# Mutating a nanobody against a helix-turn-helix regulator

The target is a helix-turn-helix transcriptional regulator from Nocardioidaceae.

Target sequence, possibly one domain of the protein: MSHALPPHRSEDALRLDETDLQILRLISEGVTVDGAARRVSLSERTVRRRLSSIATEMGVGTTIEAVVTAVRRGLI

Starting nanobody, numbered sequentially along its chain: QVQLQESGGGLVQAGDSLRLSCTTSGSISSIFLVGWFRQAPGEEREFGASILSSGRINYADSVKGRFTISRDNAKNTVYLQMNSLKAEDTAVYYCAAALLINGLILIDKFYWGQGTQVTVSS

A model of the two together, with the target as the first chain:
């Protein structure tokens, strides 16, 4: 019937490092991905990958949703 | 493990002030964030204010300008000064902590106190 992968999360806690939070904070303040990359000394590609991973870890589909989640948990 | 205990709740009138305290114990060196959350009857728990180990402070829009979070590290205590209280601030207020372990913040594994009731009569 369906071959769709089930939604699956790690049994470990949702985990972000402090760089992930700094990236989210910068995006929430209107800084571009390029600007955030310079601020955290990573490439734009790496920042975009981290944003995608953060969204996936939080179970949301967009960077904006990830920012909202972080705000609602008091992280940023 | 971290334990949190709130105190300072009570019944006040609209316009009054109230100060909540949250004392932390246990593995306190791992604390990344201490925050105040609140839950009114029939509502979901919502973020109010937080203070990070770095000293950065965050407020929800609904309390910004009226509530002030602060920390006394010598007493392992975080305070929430609530001014200009309104009926809609009526809720059980929970203190919560998130931990930083091996460079990672456990964003879905908060430790919670038992809560303290704040009731604001109009």
């Amino acid at each position: 019937m369906s071959h769709a992968l089930p939604p699956h999360r790690s049994e470990d806690a949702l985990r972000l490092d402090e760089t992930d939070l700094q990236i989210l904070r910068l995006i929430s303040e209107g800084v571009t991905v390029d600007g955030a990359a310079r601020r955290v000394s990573l490439s734009e590609r790496t920042v975009r990958r981290r944003l995608s991973s953060i969204a996936t870890e939080m179970g949301v589909g967009t960077t904006i949703e990830a920012v909202v989640t972080a705000v609602r948990r008091g992280l940023i | 493990q971290v334990q949190l205990q709130e105190s300072g709740g009570g019944l006040v009138q609209a316009g009054d002030s109230l100060r909540l305290s949250c004392t932390t114990s246990g593995s306190i060196s791992s604390i990344f964030l201490v925050g105040w959350f609140r839950q009114a009857p029939g509502e979901e728990r919502e973020f109010g204010a937080s203070i990070l180990s770095s000293g950065r402070i965050n407020y929800a829009d609904s309390v910004k300008g009226r509530f002030t979070i602060s920390r006394d590290n010598a007493k392992n205590t975080v305070y929430l000064q609530m001014n200009s209280l309104k009926a809609e601030d009526t809720a059980v207020y929970y203190c919560a902590a998130a931990l930083l372990i091996n460079g990672l913040i456990l964003i879905d594994k908060f430790y919670w106190g038992q809560g303290t009731q704040v009731t604001v009569s109009s």

All structures and binding changes here are computed predictions, not lab measurements.

## 1. With leucine 33 to alanine and serine 50 to alanine, is the binder expected to be less sticky?

Prediction: No, it is about equally sticky, so the starting design remains the running best.

Leu33 in CDR1 rests against the target's Gly74 and Leu75, while Ser50 in CDR2 hydrogen-bonds to the Gly74 backbone. The alanines give up nearly all of this. The binder's Asn58 gains a hydrogen bond to the backbone of target Ile76, which may compensate.

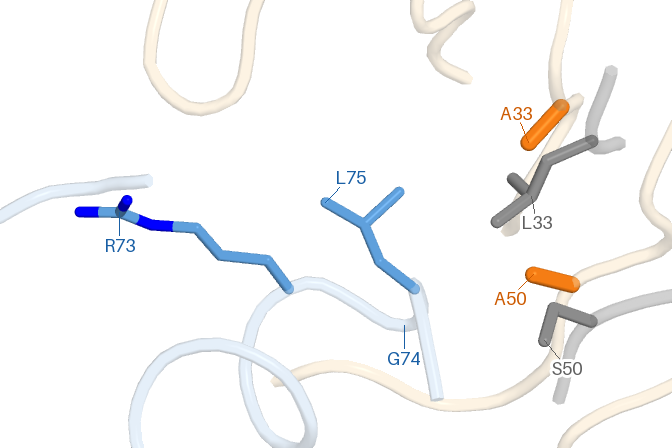
Leucine 33 to alanine and serine 50 to alanine near target Arg73, Gly74 and Leu75, with old side chains gray, new ones orange and target residues blue. In every panel, a dashed line is a polar contact in that particular model; the text counts only contacts that most of the models share.

## 2. Do leucine 52 to methionine and leucine 106 to isoleucine make a better predicted binder?

Prediction: No, a far worse one, and both are discarded.

In CDR2, Leu52 only grazes the target's Arg25, Gly74 and Leu75. Methionine settles against Leu75, and the binder's Leu33 loses Gly74. In CDR3, either side chain at 106 touches target Arg15. These small differences do not explain the drop, and neither mutation can be blamed individually.

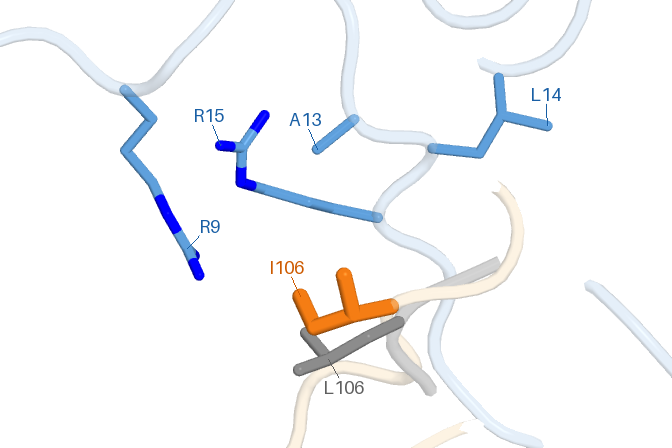
Leucine 106 to isoleucine beside target Arg9, Ala13, Leu14 and Arg15.

## 3. Is leucine 52 to phenylalanine predicted to strengthen or weaken binding?

Prediction: It weakens binding greatly, so leucine stays.

The ring presses on target Leu75, which leucine only brushes. The binder's Phe110 also reaches Leu75, and its Asn58 bonds to the Ile76 backbone. However, Leu33 and Ser50 stop leaning on target Gly74, and Asn58 loses its hydrogen bond there. Closer contact at 52 may unsettle the neighbors' fit.

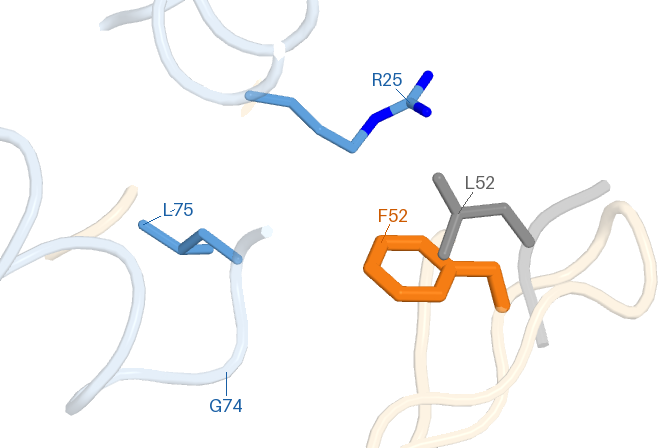
Leucine 52 to phenylalanine near target Arg25, Gly74 and Leu75.

## 4. Is the leucine 104 to methionine mutant expected to bind worse than the running best?

Prediction: No, it is roughly equivalent, and the running best is unchanged.

Leu104 in CDR3 lies against the target's Arg15 and Asp17. Methionine, also hydrophobic but more flexible, keeps both and adds Leu16. The extra contact brings no evident benefit.

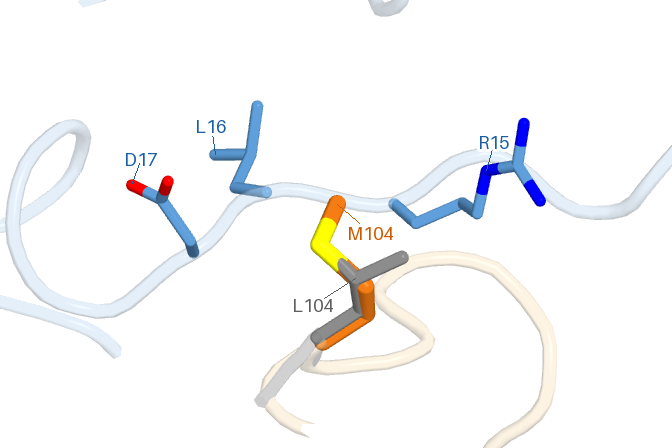
Leucine 104 to methionine alongside target Arg15, Leu16 and Asp17.

## 5. Does asparagine 58 to alanine make the binder less sticky in the model?

Prediction: Yes, much less sticky, so asparagine is retained.

Asn58 in CDR2 hydrogen-bonds to the backbone of target Gly74 and touches Ile76. Alanine's methyl group cannot form that bond, and the mutant has no reliable modelled pose. The amide probably helps anchor the binder to the end of the target chain.

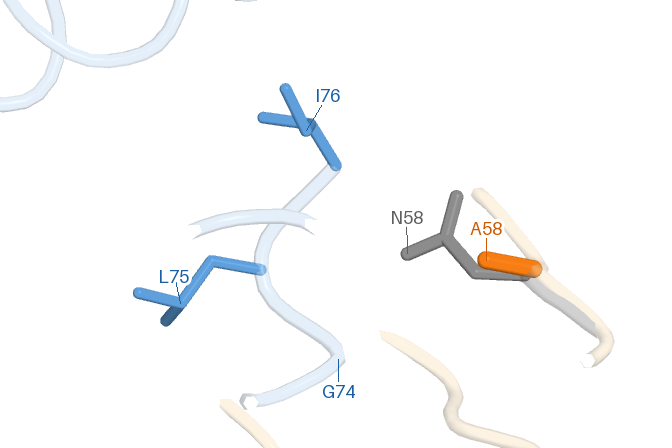
Asparagine 58 to alanine, laid onto the earlier pose, near target Gly74, Leu75 and Ile76.

## 6. Does arginine 56 to glutamate improve predicted binding?

Prediction: No, it makes binding worse, and arginine stays.

Arg56 in CDR2 sits against the target's Arg25, putting two positive charges together. Glutamate keeps the contact and forms a salt bridge, which looks favorable on paper. The contacts do not explain the loss, a reminder that pairing opposite charges guarantees nothing.

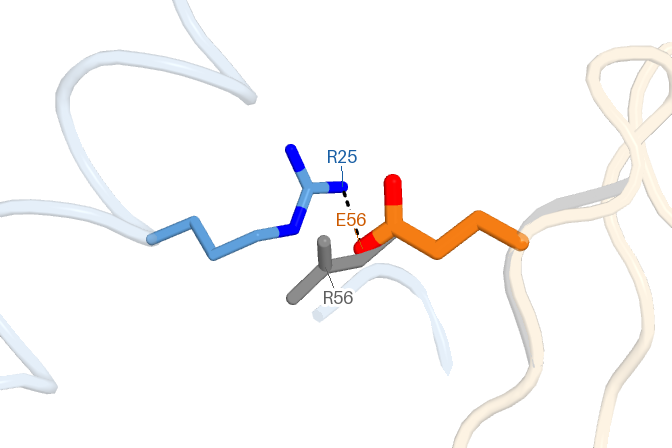
Arginine 56 to glutamate beside target Arg25, with the old binder laid onto the new pose.

## 7. Should we expect isoleucine 107 to tyrosine to strengthen or weaken binding?

Prediction: It weakens binding sharply and is set aside.

Ile107 in CDR3 makes a backbone-to-backbone hydrogen bond with target Leu14, and nestles among the target's Leu14, Leu16, Met58 and Leu75. Tyrosine preserves all of this and also reaches Arg73. With no contact lost, one plausible reading is that this hydrophobic patch has too little room for a large ring with a polar tip.

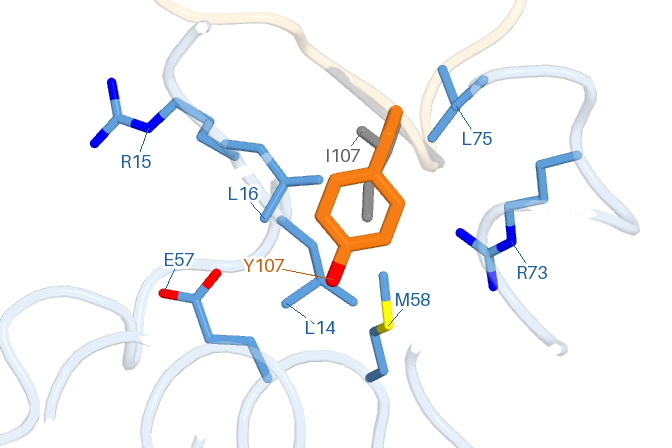
Isoleucine 107 to tyrosine among target Leu14, Leu16, Met58, Arg73 and Leu75.

## 8. With leucine 52 to histidine and lysine 109 to tyrosine, is predicted binding worse than the running best's?

Prediction: Yes, far worse, and the pair is dropped.

His52 hydrogen-bonds to the backbone of target Leu75. In CDR3, Tyr109 keeps lysine's contact with target Ala13, adds Pro7 and bonds to the His8 backbone. Meanwhile, the binder's Leu33 and Ser50 lose their snug contact with target Gly74. The resemblance to mutant 3 casts suspicion on position 52, though a double mutant cannot settle it.

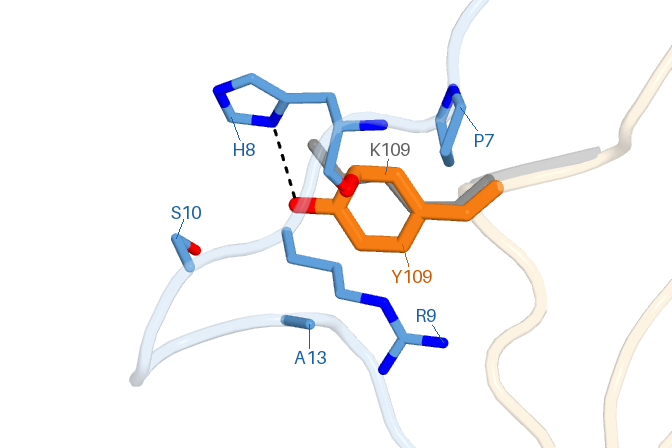
Lysine 109 to tyrosine near target Pro7, His8 and Ala13, with the old binder laid onto the new pose.

## 9. Do leucine 104 to glutamine and isoleucine 107 to lysine leave the modelled binder less sticky?

Prediction: Yes, by a wide margin, so neither is kept.

The model cannot place this mutant with confidence. Two hydrophobic CDR3 residues become polar: the one lying on target Arg15 and Asp17, and the one facing Leu14, Leu16, Met58 and Leu75. A lysine charge in that greasy patch would be costly, but glutamine may contribute too.

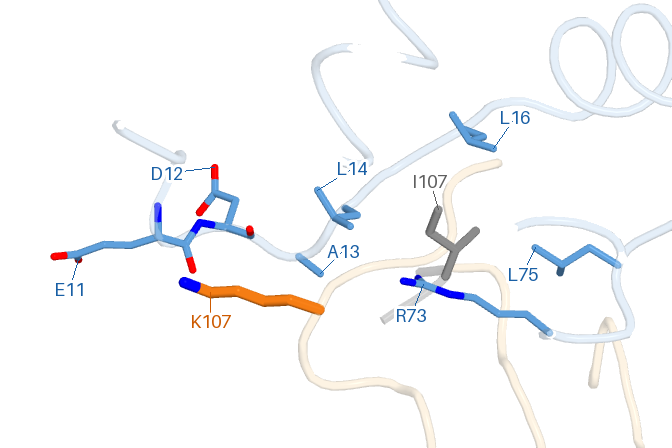
Isoleucine 107 to lysine, laid onto the earlier pose, near target Leu14, Leu16 and Leu75.

## 10. Do alanine 98 to leucine and lysine 109 to tyrosine make a better predicted binder?

Prediction: Yes, they do, and this mutant becomes the running best.

Ala98 in CDR3 has no consistent contact with the target, whereas the longer leucine reaches its Leu75. Tyr109 gives up lysine's contact with target Ala13 and finds no steady partner here. The new leucine-to-leucine contact is an appealing explanation, but the credit belongs to the pair.

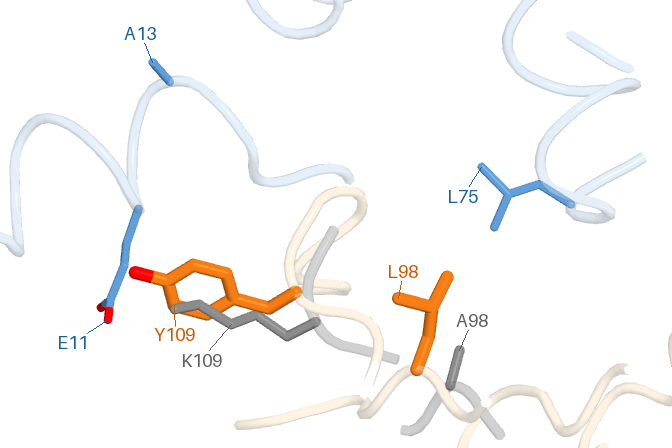
Alanine 98 to leucine and lysine 109 to tyrosine, with target Glu11, Ala13 and Leu75.

## 11. Is serine 30 to arginine predicted to strengthen or weaken binding?

Prediction: Neither; binding stays about the same, and serine remains.

Neither side chain at this CDR1 position holds a lasting contact with the target, so the added charge apparently has nothing to pair with.

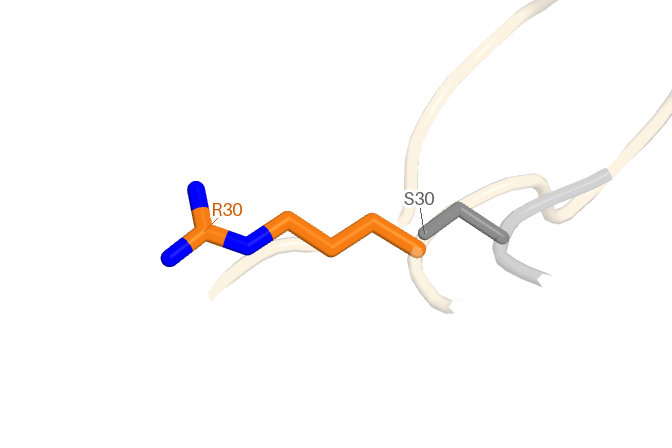
Serine 30 to arginine, with no target residue close enough to draw.

## 12. Is the isoleucine 28 to threonine mutant expected to bind worse than the running best?

Prediction: No, it is comparable, and is not carried forward.

This CDR1 position also stays clear of the target with either residue. Elsewhere, the binder's Asp108 gains contact with target Ala13 and a hydrogen bond to the Leu14 backbone, while framework Phe37 loses target Arg73. These changes may offset each other.

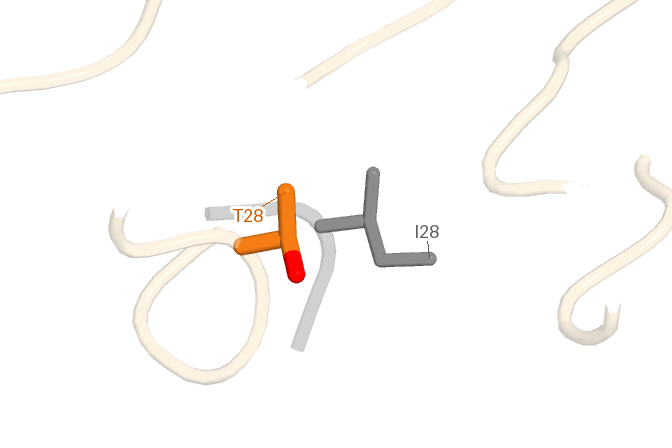
Isoleucine 28 to threonine, with no target residue within drawing range.

## 13. With leucine 100 to lysine, is the binder predicted to become less sticky?

Prediction: No, it becomes stickier, and takes over as the running best.

Leu100 in CDR3 only skims the target's Glu18, and a hydrocarbon side chain offers a carboxylate little. Lysine forms a salt bridge with it. As this is a single mutation, that charge pair is the likely source of the gain.

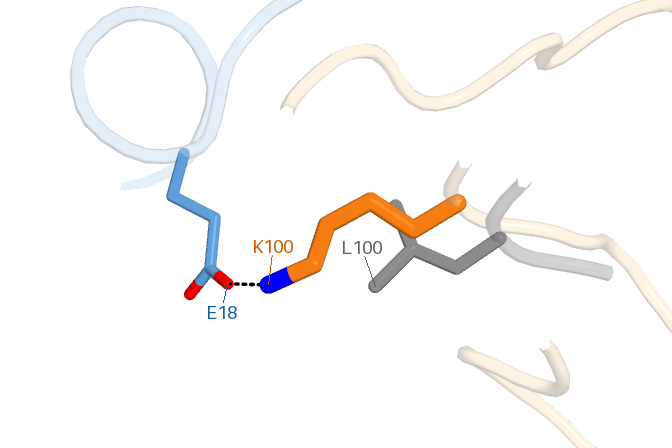
Leucine 100 to lysine beside target Glu18.

## 14. Do lysine 100 to tyrosine and tyrosine 109 to asparagine improve the modelled binding?

Prediction: No, they worsen it, and both are discarded.

Tyr100 touches and hydrogen-bonds to target Glu18, but the salt bridge is gone, and the binder's Phe32 loses Glu18. In the running best, Tyr109 now lies against the target's Pro6 and Pro7, and the smaller asparagine holds neither. Either loss could matter.

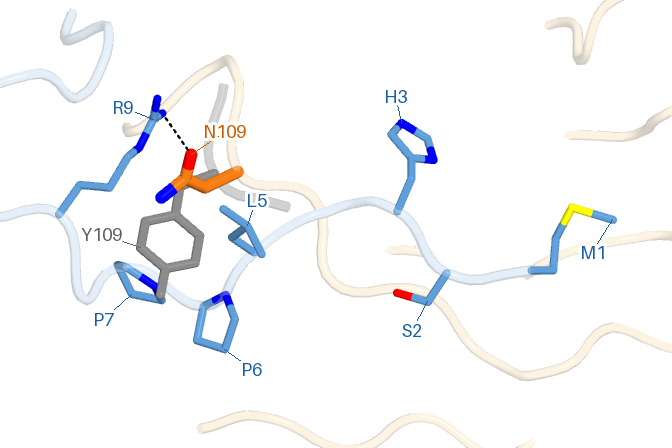
Tyrosine 109 to asparagine near the target's N-terminal residues, including Pro6, Pro7 and Arg9.

## 15. Is phenylalanine 32 to histidine predicted to strengthen or weaken binding?

Prediction: It weakens binding severely, so phenylalanine stays.

Phe32 in CDR1 covers Glu18 and Leu21 on a target helix. With histidine, no dependable pose emerges. Its smaller, more polar ring is probably a poor partner for Leu21.

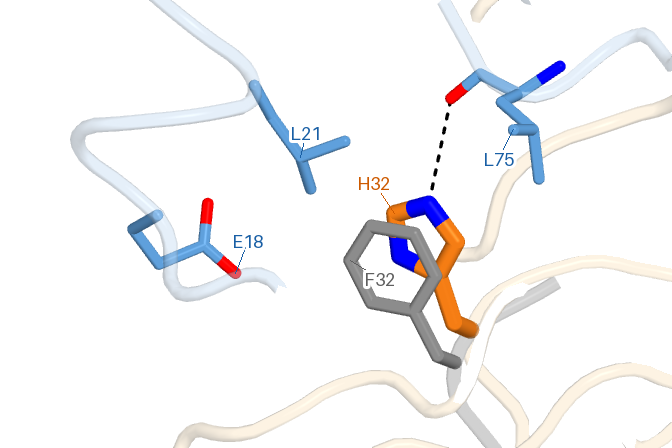
Phenylalanine 32 to histidine near target Glu18, Leu21 and Leu75.

## 16. Is the isoleucine 105 to proline mutant expected to bind worse than the running best?

Prediction: Yes, much worse, and it is rejected.

Ile105 in CDR3 shares a backbone hydrogen bond with target Leu16. Proline lacks a backbone NH and restricts the chain's shape, either of which could disrupt this strand-like pairing. The model finds no trustworthy placement for the mutant.

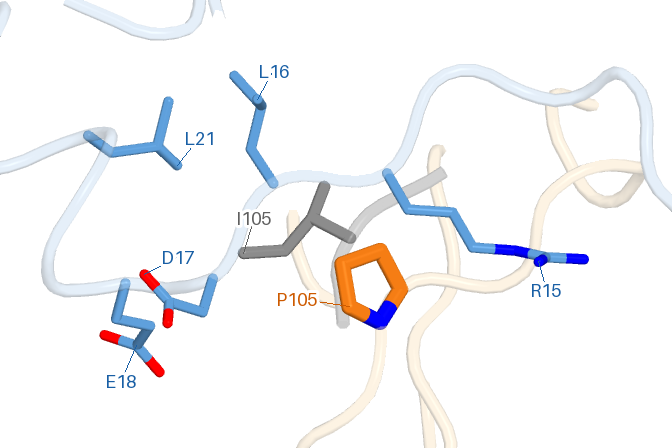
Isoleucine 105 to proline, laid onto the earlier pose, near target Arg15, Leu16 and Leu21.

## 17. With leucine 33 to isoleucine and glycine 103 to aspartate, is the modelled binder less sticky?

Prediction: Yes, far less sticky, so the running best stands.

Either residue at 33 touches target Leu75. Gly103 in CDR3 brushes the target's Leu16, Asp17 and Glu18, and aspartate brushes just the first two. The pose shifts, and the binder's Phe37 loses target Arg73. An acid beside two acidic target residues is suspect, as is losing glycine's flexibility, but isoleucine may share the blame.

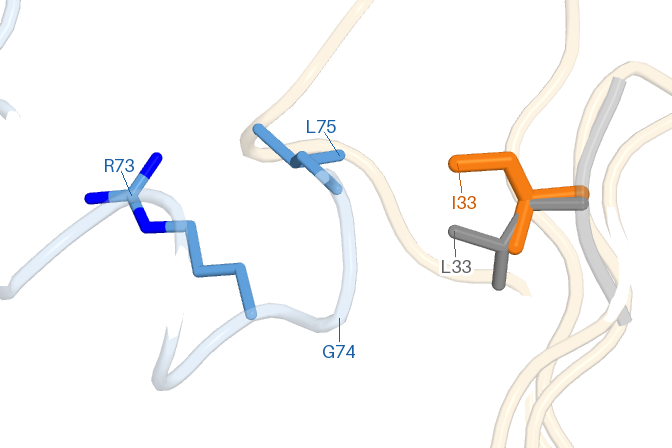
Leucine 33 to isoleucine near target Arg73, Gly74 and Leu75.

## 18. Does isoleucine 107 to alanine make a better predicted binder?

Prediction: Yes, it does, and it becomes the running best.

Alanine keeps the backbone bond to target Leu14 and the contacts with Leu14 and Leu16, giving up Leu75. The binder's Phe32 loses Glu18, but its Leu33, Ile105 and Asp108 gain target Gly74, Leu21 and Pro7, respectively. A small side chain may let the surrounding interface settle closer, which also fits the poor results with tyrosine and lysine.

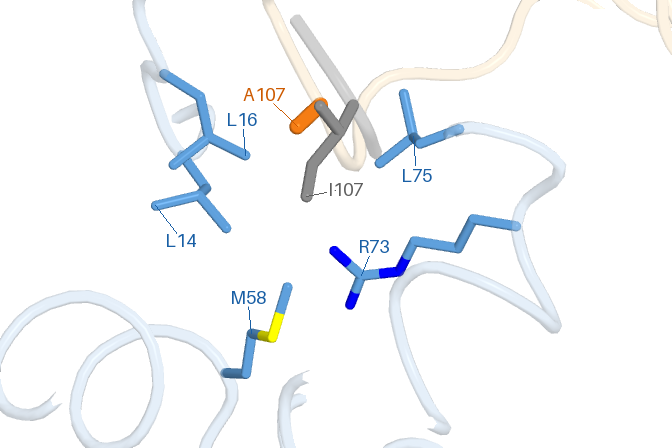
Isoleucine 107 to alanine among target Leu14, Leu16, Met58, Arg73 and Leu75.

## 19. Are lysine 100 to arginine and tyrosine 109 to glutamate predicted to strengthen or weaken binding?

Prediction: They weaken it greatly, and neither is adopted.

Arginine keeps the positive charge but not the salt bridge to target Glu18. Glutamate loses tyrosine's contacts, by now with target Pro7, Arg9 and Ser10. The pose moves, parting the binder's Leu33, Phe37 and Leu98 from target Gly74, Arg73 and Leu75, respectively. Either mutation could trigger this.

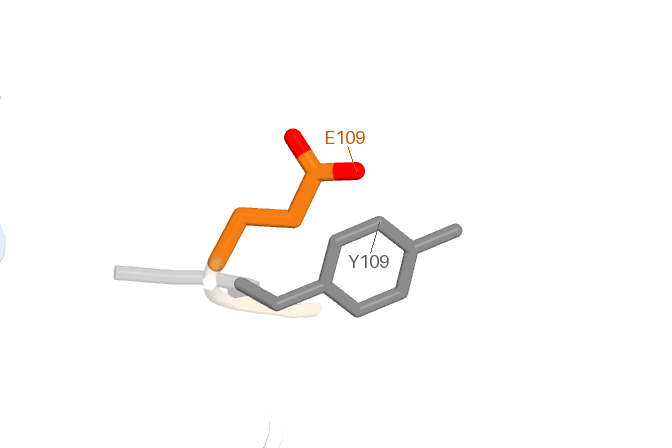
Tyrosine 109 to glutamate, with the old binder laid onto the new pose and no target residue close enough to draw.

## What this target wants from a binder

The overall best is mutant 18: QVQLQESGGGLVQAGDSLRLSCTTSGSISSIFLVGWFRQAPGEEREFGASILSSGRINYADSVKGRFTISRDNAKNTVYLQMNSLKAEDTAVYYCAALLKINGLILADYFYWGQGTQVTVSS

It carries alanine 98 to leucine, leucine 100 to lysine, isoleucine 107 to alanine and lysine 109 to tyrosine, all in CDR3. Its interface is confidently modelled, and it is predicted to bind far better than the starting design.

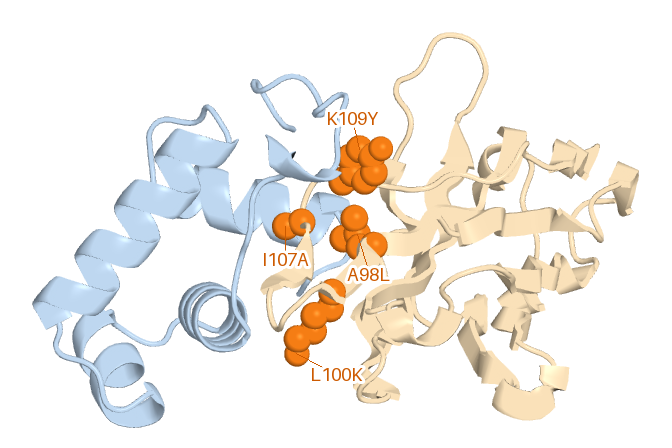
The final complex, with the target pale blue, the binder pale orange and the mutated side chains as orange spheres.

The predictions favor a CDR3 whose backbone pairs with the target's Leu14 and Leu16, through positions 107 and 105. They prefer a small alanine at 107, and accept leucine or methionine at 104. On the target helix, they favor hydrophobic Phe32 against Leu21 and Lys100 paired with Glu18.

At the target's C-terminal end, they favor Asn58 bonded to the Gly74 backbone, with the binder's Phe37, Phe47 and Phe110 covering Arg72 to Gly74. Leu98 against target Leu75 and Tyr109 near target Pro7 help as a pair. The side chains at 33 and 50 appear dispensable in the starting design, and 28 and 30 offer no gain with the mutations tried.

The predictions argue against bulk at 107, proline at 105, histidine at 32, alanine at 58 and glutamate at 56. They also favor leaving Leu52 alone, since every mutant that replaces it is predicted to bind far worse.